Mutating a minibinder against a DUF1465 family protein

The target was a DUF1465 family protein from Sandarakinorhabdus. Its site was a largely helical surface, with a hydrophobic stretch bordered by polar and charged side chains. The starting binder had 73 residues in three helices.

Target sequence: MAESSSSTVAGDPALHGPGGADAQGNVASGGVGNANLGSVNRDSRAAVSGGRTRRRSAPLRSHLDALYHDTIAVSEAARRWFDGPGRLWREELPPQPSLAAAMEALGVTTRLLSVMNWLLRPAHDGDVAVVGPIDCPLPPALPADHPLLATEGGPIALASRQLLDRAHQLAGDFGEPT

Starting binder: SDEEYEKELDELDKELDELEKEFENSDDVKSIMNKIKEILVKEGKIFLKYNKDDDDVEAIIISVFLIISAILS

All structures and effects on binding described here were computed, not measured. Each design was made from the running best and compared with it.

The E6->R, I36->F and I61->R substitutions together sharply reduced predicted affinity. Binder E6 had rested against target P122 and I36 against target L106, while I61 had grazed target L113. The mutant could not be placed reliably, so no single mutation could be blamed. The starting binder was kept.

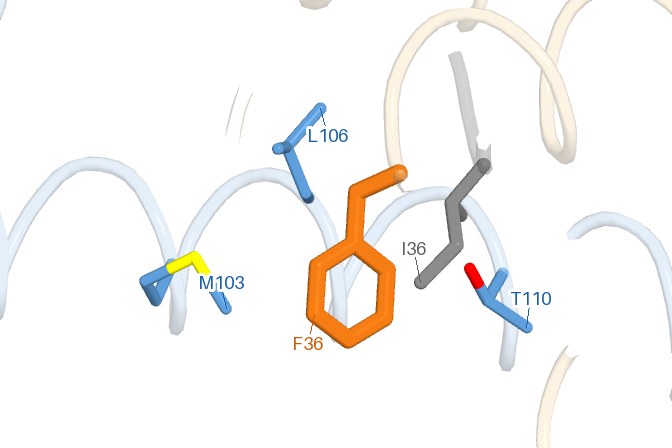
I36->F beside target M103, L106 and T110, with the old side chain gray, the new one orange and target residues blue. In every panel, a dashed line is a polar contact in that particular model; the text goes by what most predictions agree on, which may be fewer bonds.

Within the binder, the I60->V change increased predicted affinity and became the running best. Valine, one carbon smaller, met the same target residues from the third helix: I72, S75 and M116. The contacts alone did not explain the gain.

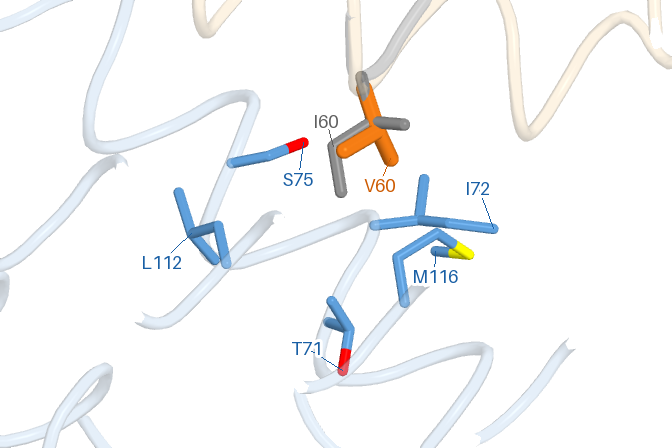
I60->V with target I72, S75 and M116.

For the D55->E variant, the predicted result was parity with the running best. Neither acid made a lasting target contact from this binder loop, which probably explains the indifference. D55 stayed.

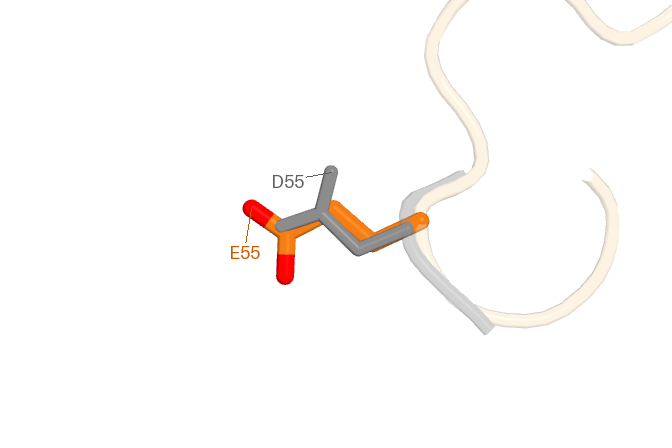
D55->E, with no target residue close enough to draw.

With I36->V, L40->A and E43->Q, predicted binding improved greatly, and all three second-helix mutations were carried forward. Binder residue 36 moved from target L106 to A102 and M103, while residue 40 gave up target L113 and only brushed L106. Where E43 had skimmed target L113, Q43 lay against it and hydrogen-bonded to target T109 and T110. The binder settled differently, and its Y5 gained a hydrogen bond to target N117. Smaller side chains and a neutral amide may have allowed a closer fit, though none was tested alone.

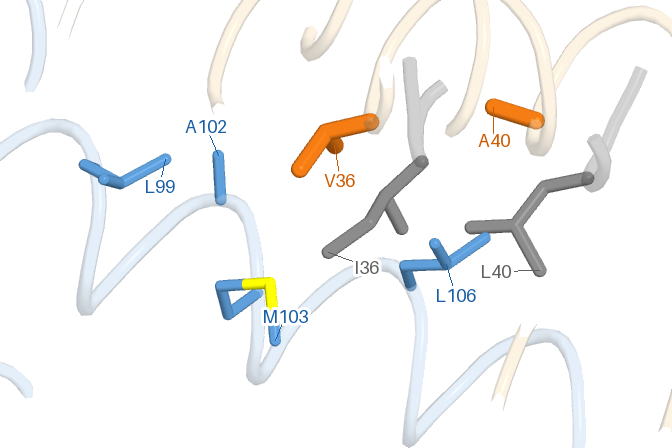
I36->V and L40->A near target A102, M103 and L106, with the old binder overlaid on the new pose.

Due to V36->I, Q43->T and N51->H, the modelled interaction was badly undermined. Binder I36 reached more target residues than valine had, adding L99 and L106, but the shorter T43 lost the hydrogen bonds to target T109 and T110. Binder residue 51 remained on the fringe of target N117. The lost bonds were a plausible cause, and the design was dropped.

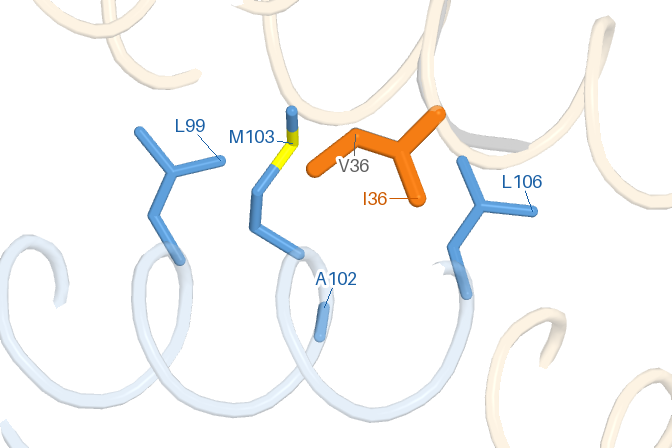
V36->I with target L99, A102, M103 and L106.

The L19->I, S63->K and A70->V variant looked like a far worse binder in the prediction. Binder I19 largely withdrew from target M103. K63 added target E76 but put a positive charge beside target R79, and V70 pressed against target D83 and R87. The binder shifted and lost the Y5 hydrogen bond. Charge repulsion or crowding may have contributed, and nothing was kept.

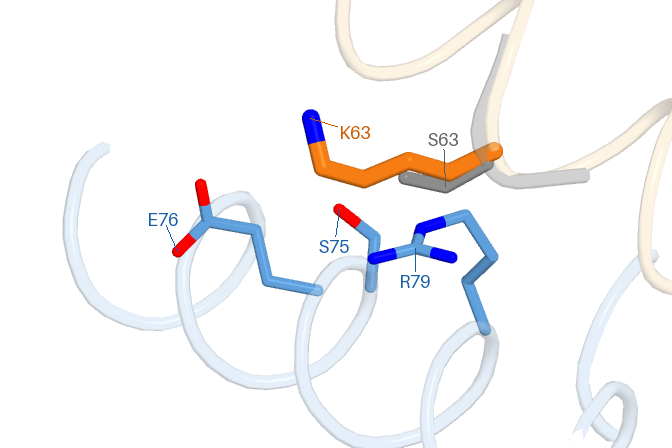
S63->K with target S75, E76 and R79.

The L66->R substitution was neutral with respect to predicted affinity. Arginine kept leucine's third-helix contacts with target R79 and D83 and added a salt bridge to D83. Nearby target R79 may have offset that attraction. L66 was retained.

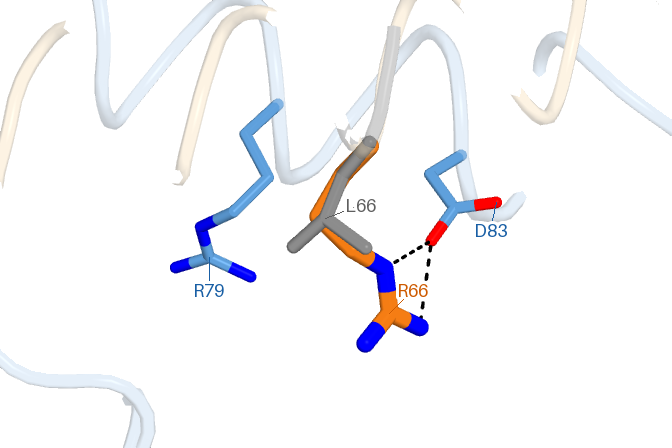
L66->R with target R79 and D83.

Within the binder, the E20->Y, V64->L and I71->W changes decreased predicted affinity. Each enlarged a contact: Y20 settled onto target M103, L64 added target L112, and W71 reached target W81, F82 and W89 while leaving L106. However, binder V60 lost target M116, and binder A70 lost its backbone hydrogen bond to target R90. The bulk may have unseated the third helix, and the design was set aside.

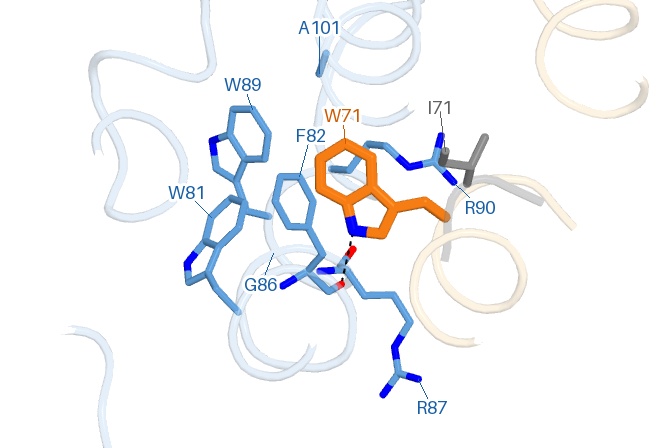
I71->W with target W81, F82, W89 and R90.

For S63->D, the computed result was a tie with the running best. Serine had simply touched target S75 and R79, whereas aspartate hydrogen-bonded to S75 and the E76 backbone and formed a salt bridge with R79. The cost of stripping water from a charge may have cancelled these gains. S63 stayed.

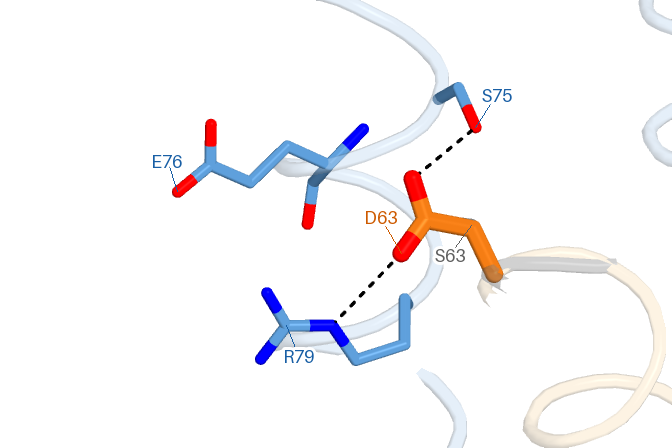
S63->D with target S75, E76 and R79.

With M33->T, V57->D and S69->Q, predicted binding weakened severely, and no dependable complex emerged. Binder M33 had covered target L99 and A102, V57 had covered target M116 and L120, and S69 had been at the edge of target R87. Making two hydrophobic contacts polar was a likely cause. All three mutations were discarded.

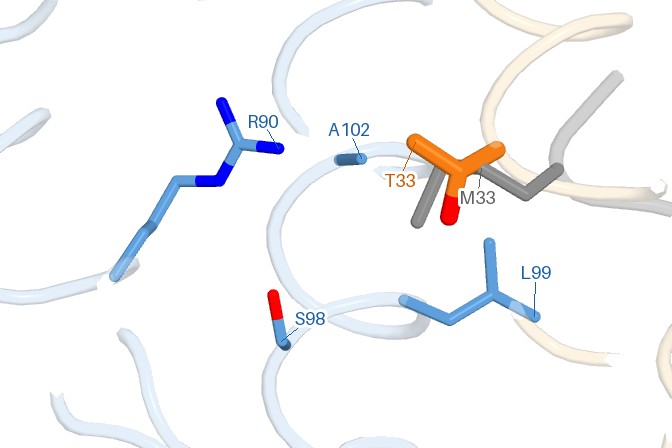
M33->T with target L99 and A102.

Due to L19->D, M33->I and S73->Q, the predicted interaction was greatly undermined. Binder D19 abandoned target M103, I33 traded target L99 and A102 for L106, and Q73 lost serine's hydrogen bond to target R87. The binder moved, and its Y5 left target N117. Aspartate probably suited the greasy M103 surface poorly, although the effects could not be separated. The running best stood.

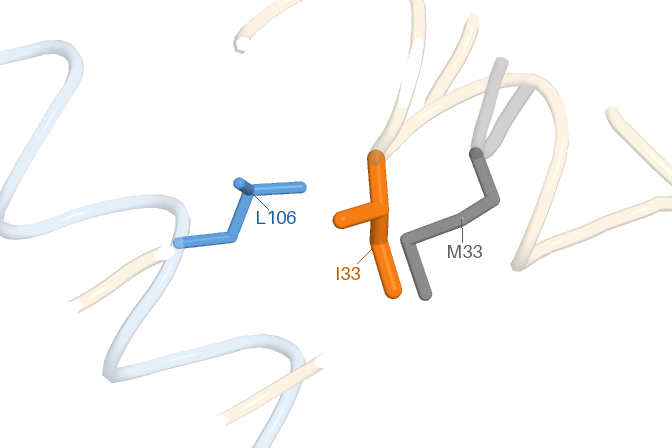
M33->I near target L106, with the old binder overlaid on the new pose.

The L19->V, Q43->A and V60->A variant looked much worse than the running best in the model, which found no convincing placement for it. All three side chains had shrunk, presumably weakening the binder's hold on target M103, on T109 and T110, and on the patch around I72 and M116. None was kept.

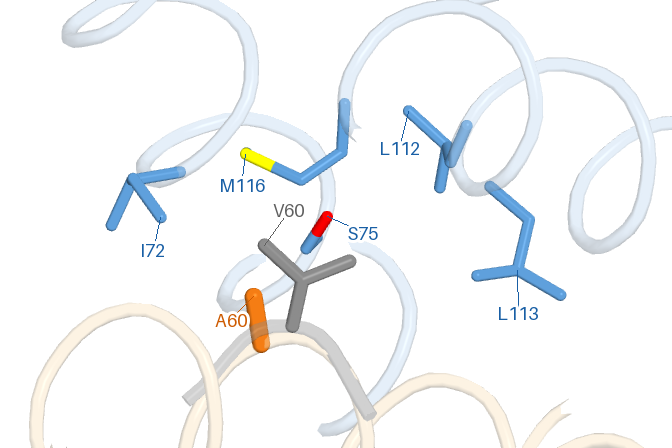
V60->A with target I72, S75, L112 and M116.

The Y5->I substitution strongly reduced predicted affinity and was rejected. Tyrosine in the first helix had both lain against target N117 and hydrogen-bonded to it. Isoleucine, shorter and without a hydroxyl, hardly reached it. New contacts elsewhere, including binder L9 with target L113, did not compensate, suggesting that tyrosine anchored this end of the binder.

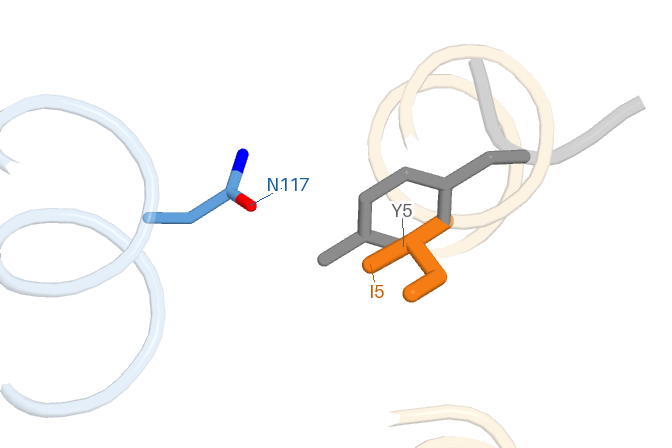
Y5->I with target N117.

Within the binder, the D17->E, D56->K and V60->F changes increased predicted affinity, and all three were carried forward. Residue 17 stayed clear of the target, and loop residue 56 exchanged packing against target Y68 for a backbone hydrogen bond to it. F60 kept valine's contacts and added target L113, while binder F47 gained target M116 and A70 gained target F82. The ring may have fitted this hydrophobic patch well, but its share of the gain was not isolated.

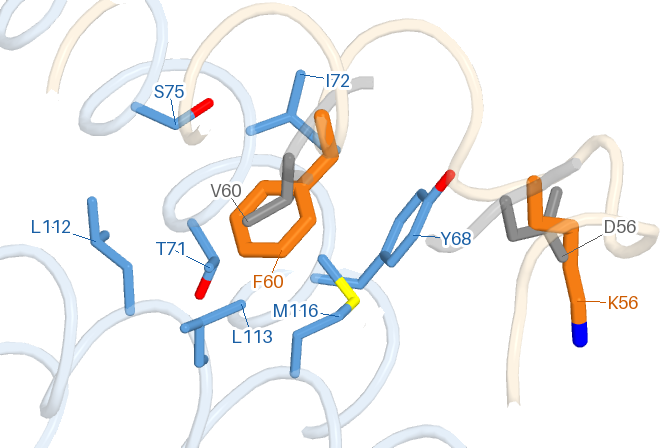
V60->F and D56->K with target Y68, I72, L112, L113 and M116.

For the Y5->W, I39->L and A70->Q variant, the predicted result was a large loss. Binder W5 touched target L113 and N117 but lacked the hydrogen bond, and L39 met target L106 as isoleucine had. Q70 traded target F82 for D83 and R87, and binder F47 lost target M116 and N117. An aromatic ring at position 5 was perhaps not enough, and the design was dropped.

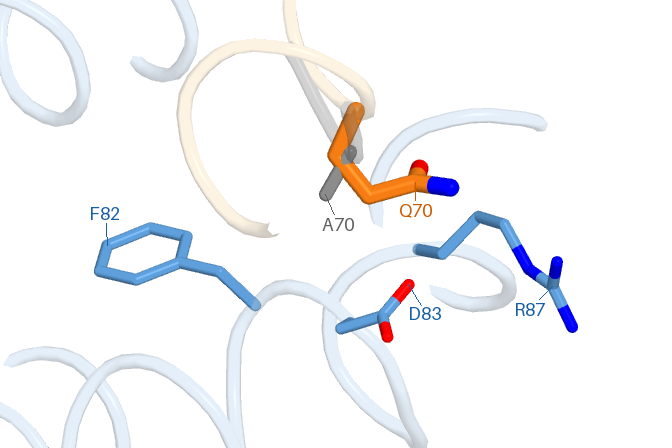
A70->Q with target F82, D83 and R87.

With Y5->N, E6->A and L16->M, predicted binding weakened greatly. Binder A6 removed a negative charge near target D135, and M16 added target M103 to its L106 contact. But N5 made no lasting contact, and binder F47 again lost target M116 and N117. Losing tyrosine was the likeliest cause, and the running best was kept.

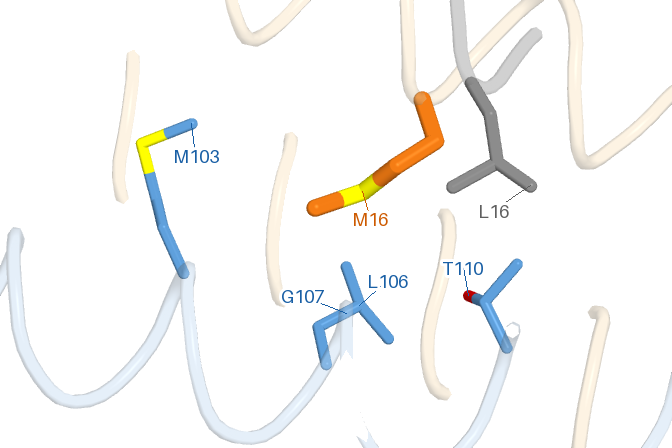
L16->M with target M103 and L106.

The best design overall carried D17->E, I36->V, L40->A, E43->Q, D56->K and I60->F. It had a confidently modelled interface and was predicted to bind far better than the start.

Final binder: SDEEYEKELDELDKELEELEKEFENSDDVKSIMNKVKEIAVKQGKIFLKYNKDDDKVEAFIISVFLIISAILS

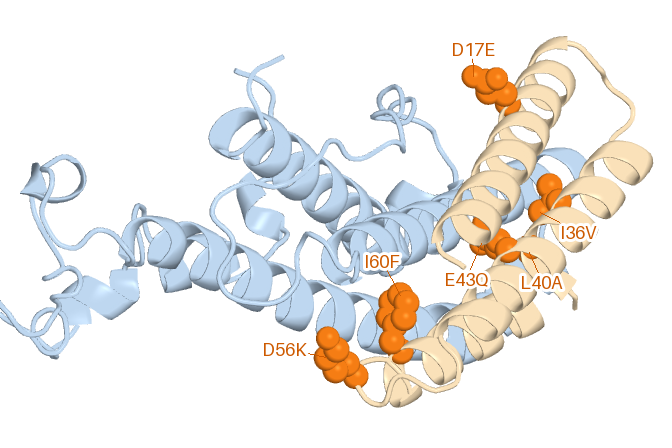
The final complex, with the target pale blue, the binder pale orange and side chains differing from the start as orange spheres.

The predictions favored hydrophobic binder side chains along the target's stretch from L99 to L120: L19 and M33 near one end, compact V36 and A40 in the middle, and F47, V57 and F60 toward the other. They also favored precise polar partners, namely binder Y5 for target N117 and binder Q43 for target T109 and T110. Tyrosine had the clearest support, since replacing it alone was costly, whereas most other preferences rested on grouped mutations.

In the predictions, designs that replaced binder L19, M33 or Q43, enlarged V36, A70 or I71, or put lysine at 63 all fared worse. Added salt bridges to target R79 or D83 brought no computed benefit. The models favored a well-seated hydrophobic face held by specific hydrogen bonds over simply making more contacts.